User: Which surface does this nanobody cover on its target, a YdhG-like domain-containing protein from Bacteroidota?

Target: MKPAEAYILSKPEPFKSVLLELQVLIAHTAPEAELLYKWNLPFYYLNGKMFCFLNFRKRFVDLSFVYGTDLNDPEGHLVAGEGRKRLRSLRYKGVEDIDAEVIIYFLEQLRKICRG

Starting binder: QVQLVESGGGSVQAGGSLRLSCAASGNIRKILLMGWFRQGPGKEREGVASIETILGRIYYTDSVKGRFTISQDNAKNTIYLQMNSLKPEDTAMYFCAGRDRSKGDYLDVSRFKYWGRGTQVTVSS

Predicted complex (target, then binder):
């Protein structure tokens, strides 16, 4: 079992299910991205750039975008949290909070940034 | 924009089987939930089955559980409804539908945005 997958499977519900759904959505949207385990977290890399990562935060799961300040967010979905300067996150407490359309919207922008 | 085209309807004896197909075309990447709805004579349209296009989760109305199976072929942008053990009560116009959101109210007619023209299923005694 790969370490990133072990991280995801080790988390308590409902957060394990959130992480699994996010993993499927990222793989569907950016199949060329490589999932690695860095700094004790699942990180996705595209063309050698850190694309996004999954972070269990005890009471929620963050899908975090390394180039978060470069993303167009007209409806205000992204959170900075903890005074972070470049990172932006989508934050989930359960699978019912996952809006695949929103995730795909940001992942497609990130794919363009990381490809060129 | 989005076009949904049903096929596979017809007439069958009670206890028989039919397989419906719905091909999606146009700007389909926004379709995150697809499903089958039906409208019997003098009745309101009701949800039968739906499937999340990316995650593959499946939802059925109680009256068809164990008899109907929804599936998808993402390479062909097509969903199917395998209908087994058909009953006269299953007689209806069957519609393919789709929407832009994947979560919640999975069989609620009012939550679906794109609709096909329907295909007739008639089950005789």
């Amino acid at each position: 079992m790969k370490p990133a997958e072990a991280y995801i499977l080790s988390k308590p519900e409902p957060f394990k299910s959130v992480l699994l759904e996010l993993q499927v959505l990222i793989a569907h949207t950016a199949p060329e991205a490589e999932l690695l385990y860095k700094w004790n977290l699942p990180f996705y890399y595209l063309n050698g750039k850190m694309f996004c990562f999954l972070n269990f935060r005890k009471r929620f799961v963050d899908l975090s975008f390394v180039y978060g300040t470069d993303l167009n967010d007209p409806e205000g979905h992204l959170v900075a949290g903890e005074g972070r300067k470049r990172l932006r996150s989508l934050r989930y407490k359960g699978v019912e909070d996952i809006d695949a359309e929103v995730i795909i919207y940001f992942l497609e922008q990130l794919r363009k940034i990381c490809r060129g | 924009q989005v076009q949904l085209v049903e096929s596979g309807g017809g007439s069958v004896q009670a206890g028989g089987s039919l397989r419906l197909s719905c091909a999606a075309s146009g700007n389909i990447r926004k379709i995150l939930l697809m499903g089958w709805f039906r409208q019997g004579p003098g009745k309101e349209r009701e949800g039968v089955a739906s499937i999340e296009t990316i995650l593959g989760r499946i939802y059925y109305t109680d009256s068809v559980k164990g008899r109907f199976t929804i599936s998808q072929d993402n390479a062909k942008n097509t969903i199917y409804l395998q209908m087994n053990s058909l009953k006269p009560e299953d007689t209806a116009m069957y519609f393919c539908a789709g929407r832009d959101r994947s979560k919640g109210d999975y069989l609620d007619v009012s939550r679906f945005k794109y609709w096909g023209r329907g295909t007739q299923v008639t089950v005789s005694s």

Advisor: It covers a helical patch at target E21, V24, L25 and H28, and an acidic stretch around target D99, A100 and E101. Numbering is sequential along each chain, without an antibody scheme. All structures and outcomes here are model predictions, untested by experiment.

User: Does changing binder L to H at position 32 make it stick better?

Advisor: Yes, predicted binding improves greatly. In CDR1, L32 rests against target A100 and E101. H32 still touches E101 and hydrogen-bonds to it, so a polar ring probably suits this acidic neighbor better. This mutant becomes the running best.

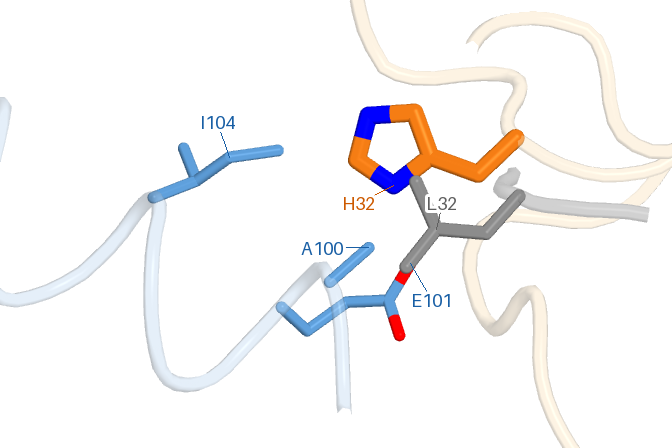
L to H at position 32 beside target A100, E101 and I104, with the old side chain gray, the new orange and target residues blue. Here and below, any dashes link polar atoms that lie close in one sampled model; the text goes by what most predictions agree on, which may be fewer bonds.

User: If we make I to T at position 28 and D to E at position 100, do we lose affinity?

Advisor: No, we gain predicted affinity, and both substitutions carry forward. Binder position 28, in CDR1, has no lasting target contact either way, and position 100, in CDR3, only grazes target E101. The contacts don't explain the gain.

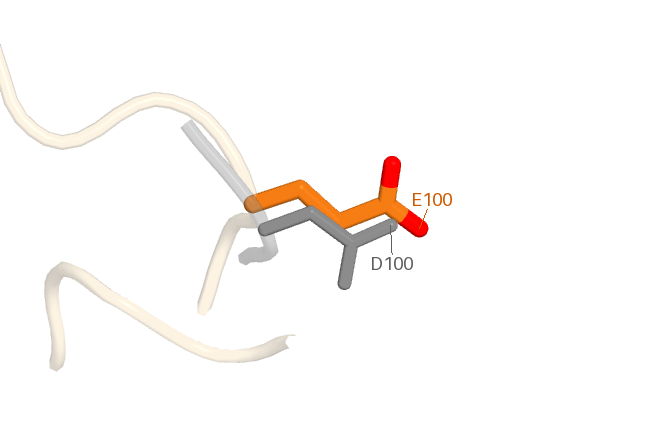
D to E at position 100, with no target residue near enough to draw.

User: Does the mutant with R to N at position 101 and F to Y at position 112 outperform the running best?

Advisor: No, it is predicted to underperform badly. In CDR3, binder R101 forms salt bridges with target D99 and E101, whereas neutral N101 merely brushes E101. Position 112 makes no stable contact either way. Lost charge pairing may matter in this setting, but neither substitution is isolated.

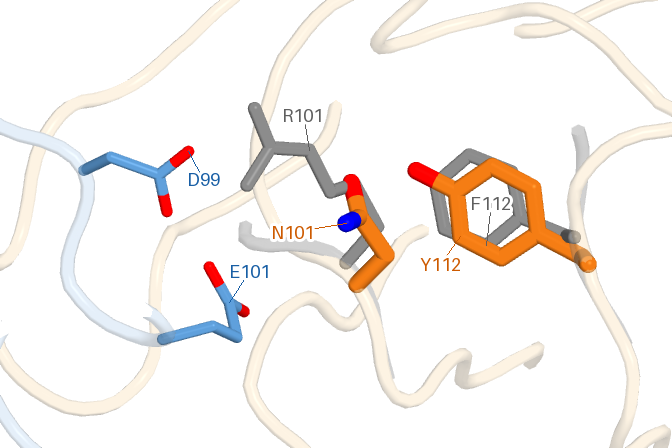
R to N at position 101 and F to Y at position 112, with target D99 and E101.

User: How would E to D at position 100 and S to L at position 102 change the interaction?

Advisor: They would weaken it sharply in the prediction, leaving no reliable pose. Binder E100 hardly reaches target E101, but S102 hydrogen-bonds to it through backbone and side chain. Leucine lacks the hydroxyl, making it the likelier culprit, as earlier designs accommodate D100.

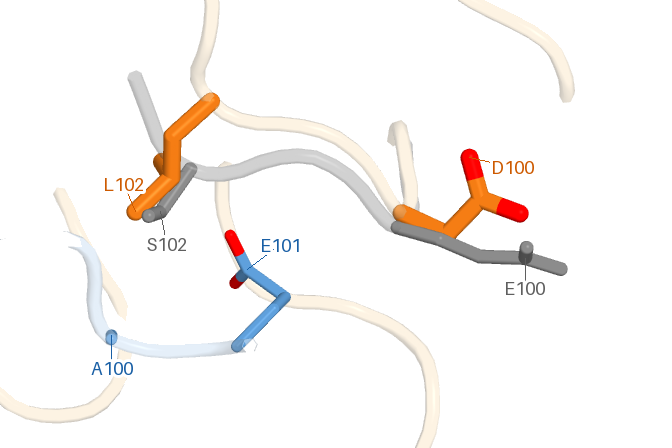
S to L at position 102 and E to D at position 100, overlaid on the earlier pose by target A100 and E101.

User: What consequence do I to V at position 54 and R to N at position 101 have?

Advisor: Predicted binding becomes much weaker, with no dependable placement. In CDR2, binder I54 lies against target L25 and H28. Valine trims that side chain while asparagine removes R101's charge, and their effects can't be separated.

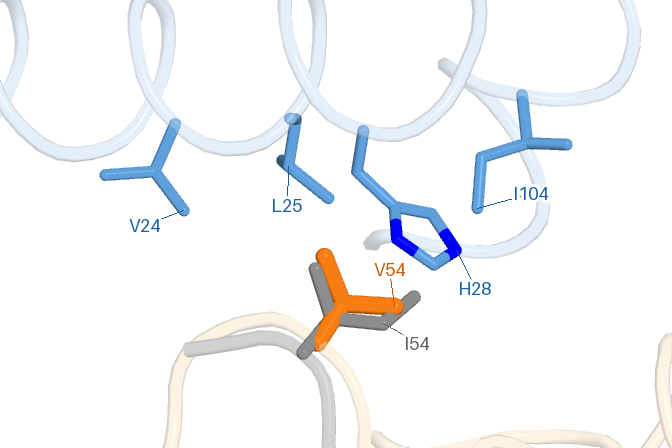
I to V at position 54, with target V24, L25, H28 and I104.

User: Are I to W at position 54 and R to H at position 101 expected to enhance or reduce affinity?

Advisor: They are expected to reduce it greatly, and the pose becomes uncertain. Tryptophan may crowd target L25 and H28, while mostly neutral histidine is unlikely to reproduce binder R101's salt bridges.

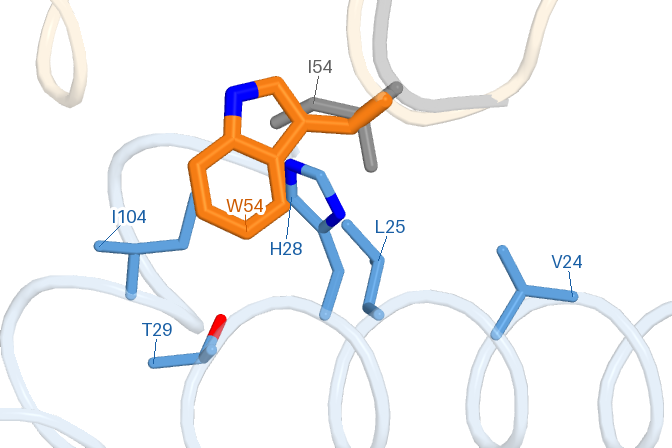
I to W at position 54, with target V24, L25, H28, T29 and I104.

User: Do L to F at position 55 and S to Y at position 102 improve binding?

Advisor: No, predicted binding is far worse, without a trustworthy pose. Binder L55, in CDR2, nestles against target E21, V24 and L25, and small S102 bonds to target E101. Either spot may lack room for an aromatic ring.

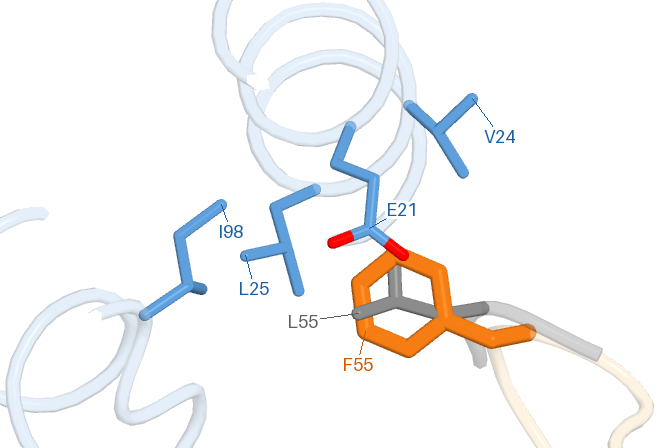
L to F at position 55, with target E21, V24, L25 and I98.

User: With R to K at position 57 and R to Y at position 101, do we lose affinity?

Advisor: Yes, predicted affinity falls steeply, and no clear pose emerges. Binder R57, in CDR2, pairs with target E21 and leans on V95. Lysine keeps the charge but lacks arginine's branched tip, while tyrosine removes the charge facing target D99 and E101. Either could contribute.

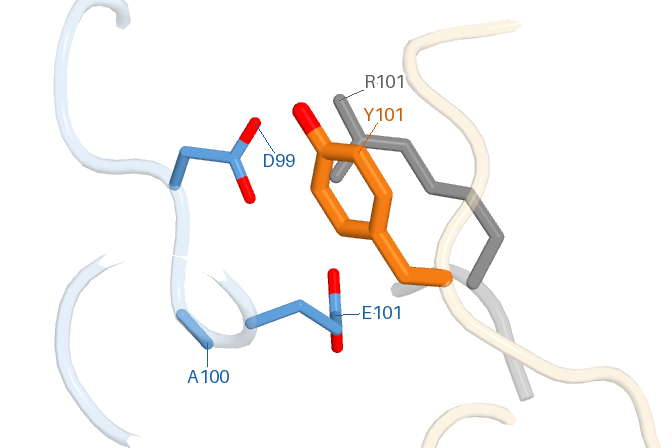
R to Y at position 101, overlaid on the earlier pose by target D99, A100 and E101.

User: Does R to T at position 29 with L to Y at position 55 beat the running best?

Advisor: No, it is predicted to fall far short, with its placement unresolved. Binder R29, in CDR1, has no persistent contact in the running best. Tyrosine may fit poorly in L55's place against target V24 and L25, echoing phenylalanine, though neither ring appears alone.

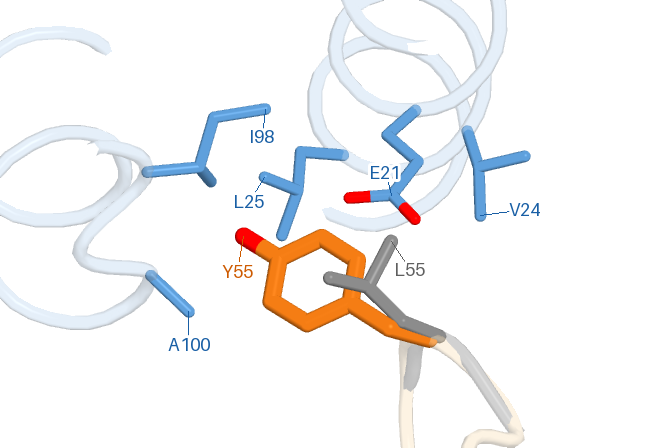
L to Y at position 55, overlaid on the earlier pose by target E21, V24, L25, I98 and A100.

User: How would R to V at position 57 and R to M at position 101 affect the interaction?

Advisor: They would greatly weaken the modelled interaction, leaving no convincing pose. Neither nonpolar replacement can form the arginines' salt bridges to target E21, D99 and E101, which plausibly explains it.

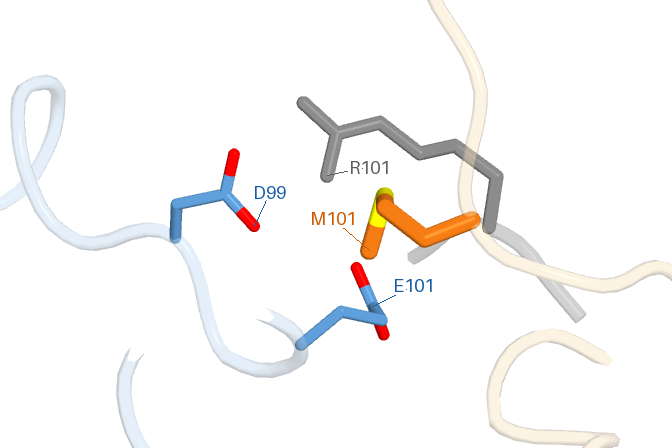
R to M at position 101, overlaid on the earlier pose by target D99 and E101.

User: What follows from R to Y at position 101 and S to Y at position 102?

Advisor: Computed binding becomes far weaker, and no pose is credible. Bulky rings replace the binder residues bonding to target D99 and E101, perhaps crowding this polar spot.

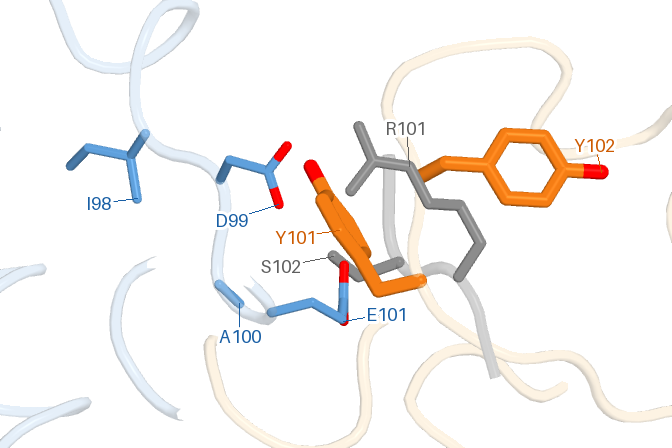
Tyrosines at positions 101 and 102, overlaid on the earlier pose by target I98, D99, A100 and E101.

User: Should I to V at position 54 with R to G at position 101 raise or lower affinity?

Advisor: It is expected to lower it greatly, without a settled pose. Valine offers less bulk against target L25 and H28, and glycine has no side chain for target D99 or E101. Neither can be blamed alone.

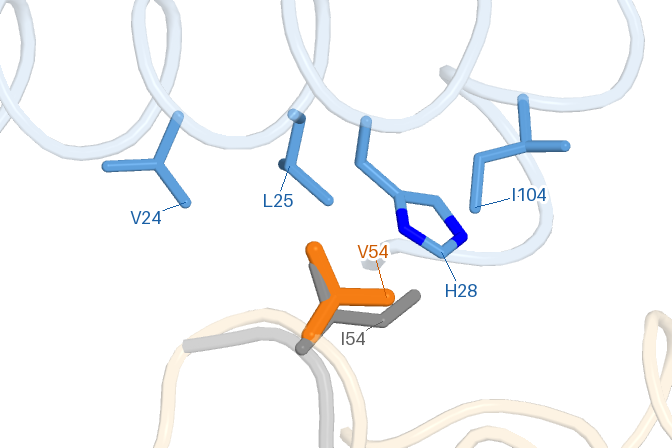
I to V at position 54, with target V24, L25, H28 and I104.

User: Do E to I at position 52 and I to V at position 54 make the binder stick better?

Advisor: Yes, predicted binding improves, giving a new running best. Binder V54 keeps the contact with target L25 and H28, so valine is acceptable here. Position 52, also in CDR2, makes no steady contact either way, though shedding negative charge may help against an acidic target.

Elsewhere, binder Y59 gains a hydrogen bond to target E96, S102 bonds to the backbone of target A100, and K103 trades its bond to target E96's backbone for packing on D97. Binder H32 loses its bond to target E101.

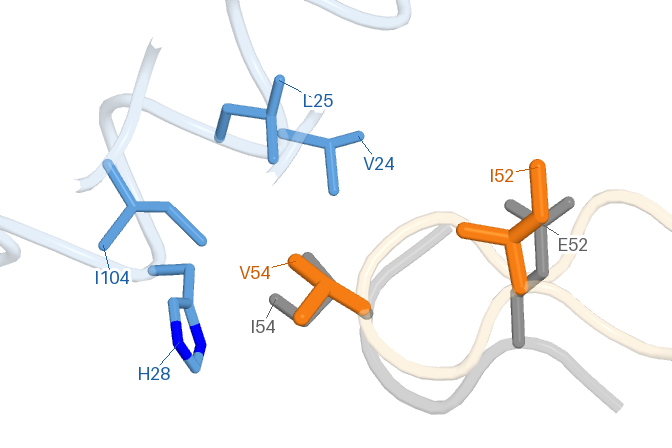
I to V at position 54 and E to I at position 52, with target V24, L25, H28 and I104.

User: If we make R to N at position 101 and D to G at position 105, do we lose affinity?

Advisor: No, predicted affinity rises, and both join the running best. Binder R101 by now only skims target D99 and E101, whereas N101 hydrogen-bonds to D99. Position 105, in CDR3, has no stable contact before or after.

Binder S102 gives up its bonds to target E101 and gains a backbone bond to D99. Binder H32 settles against target A100, and binder E100 sits near like-charged target E101. Asparagine's earlier poor showings suggest that its surroundings matter.

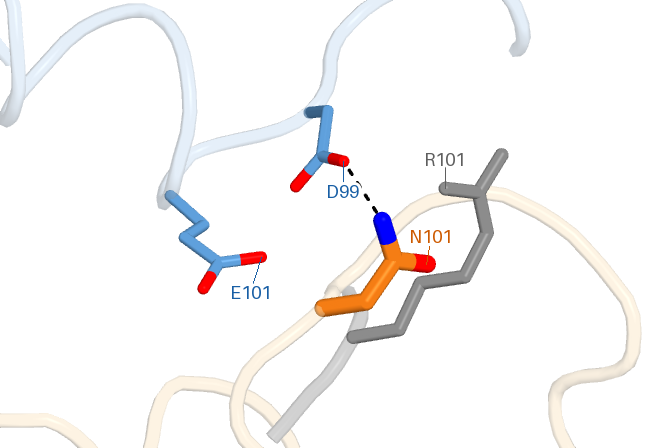
R to N at position 101, with target D99 and E101.

User: Does R to L at position 57 outperform the running best?

Advisor: No, it is predicted to do far worse, with no reliable pose. Binder R57 forms a salt bridge with target E21, touches V95 and hydrogen-bonds to its backbone. Leucine's side chain can make neither polar link, and this lone substitution points to arginine as an anchor.

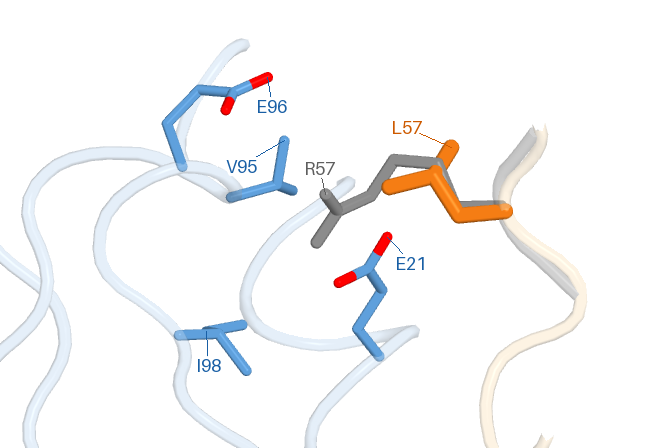
R to L at position 57, overlaid on the earlier pose by target E21, V95, E96 and I98.

User: Which design is best overall, and what does this target want?

Advisor: The best carries T28, H32, I52, V54, E100, N101 and G105. It is predicted to bind far better than the start, with a confidently modelled interface.

Final binder: QVQLVESGGGSVQAGGSLRLSCAASGNTRKIHLMGWFRQGPGKEREGVASIITVLGRIYYTDSVKGRFTISQDNAKNTIYLQMNSLKPEDTAMYFCAGRENSKGGYLDVSRFKYWGRGTQVTVSS

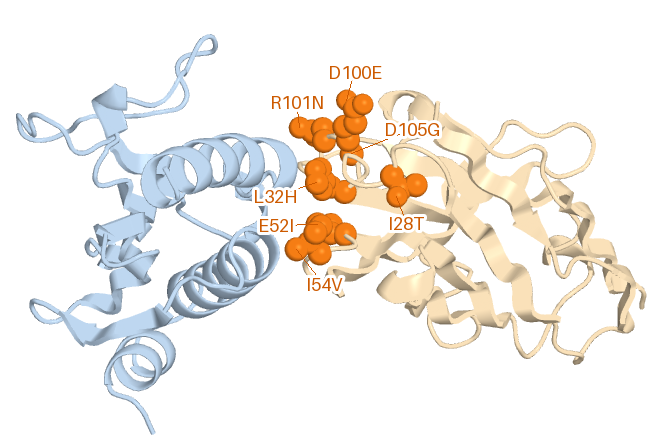
The final complex, with the target pale blue, the binder pale orange and side chains differing from the start as orange spheres.

The predictions favor compact aliphatic residues at binder positions 54 and 55 against the helix bearing target V24, L25 and H28, arginine at 57 for target E21 and V95, and histidine at 32 against target A100 and E101. Along the acidic stretch, they favor hydrogen bonding from binder Y59 and Y106 to target E96, and from N101 and small S102 to target D99. Binder K103 rests on target D97 and D99, and R29 pairs with target E108.

They argue against replacing binder R57 and, on the evidence of paired substitutions only, against aromatic rings at 54 or 55 and bulky residues at 102. Position 101 depends on context, with asparagine favored over arginine only alongside I52, V54 and G105.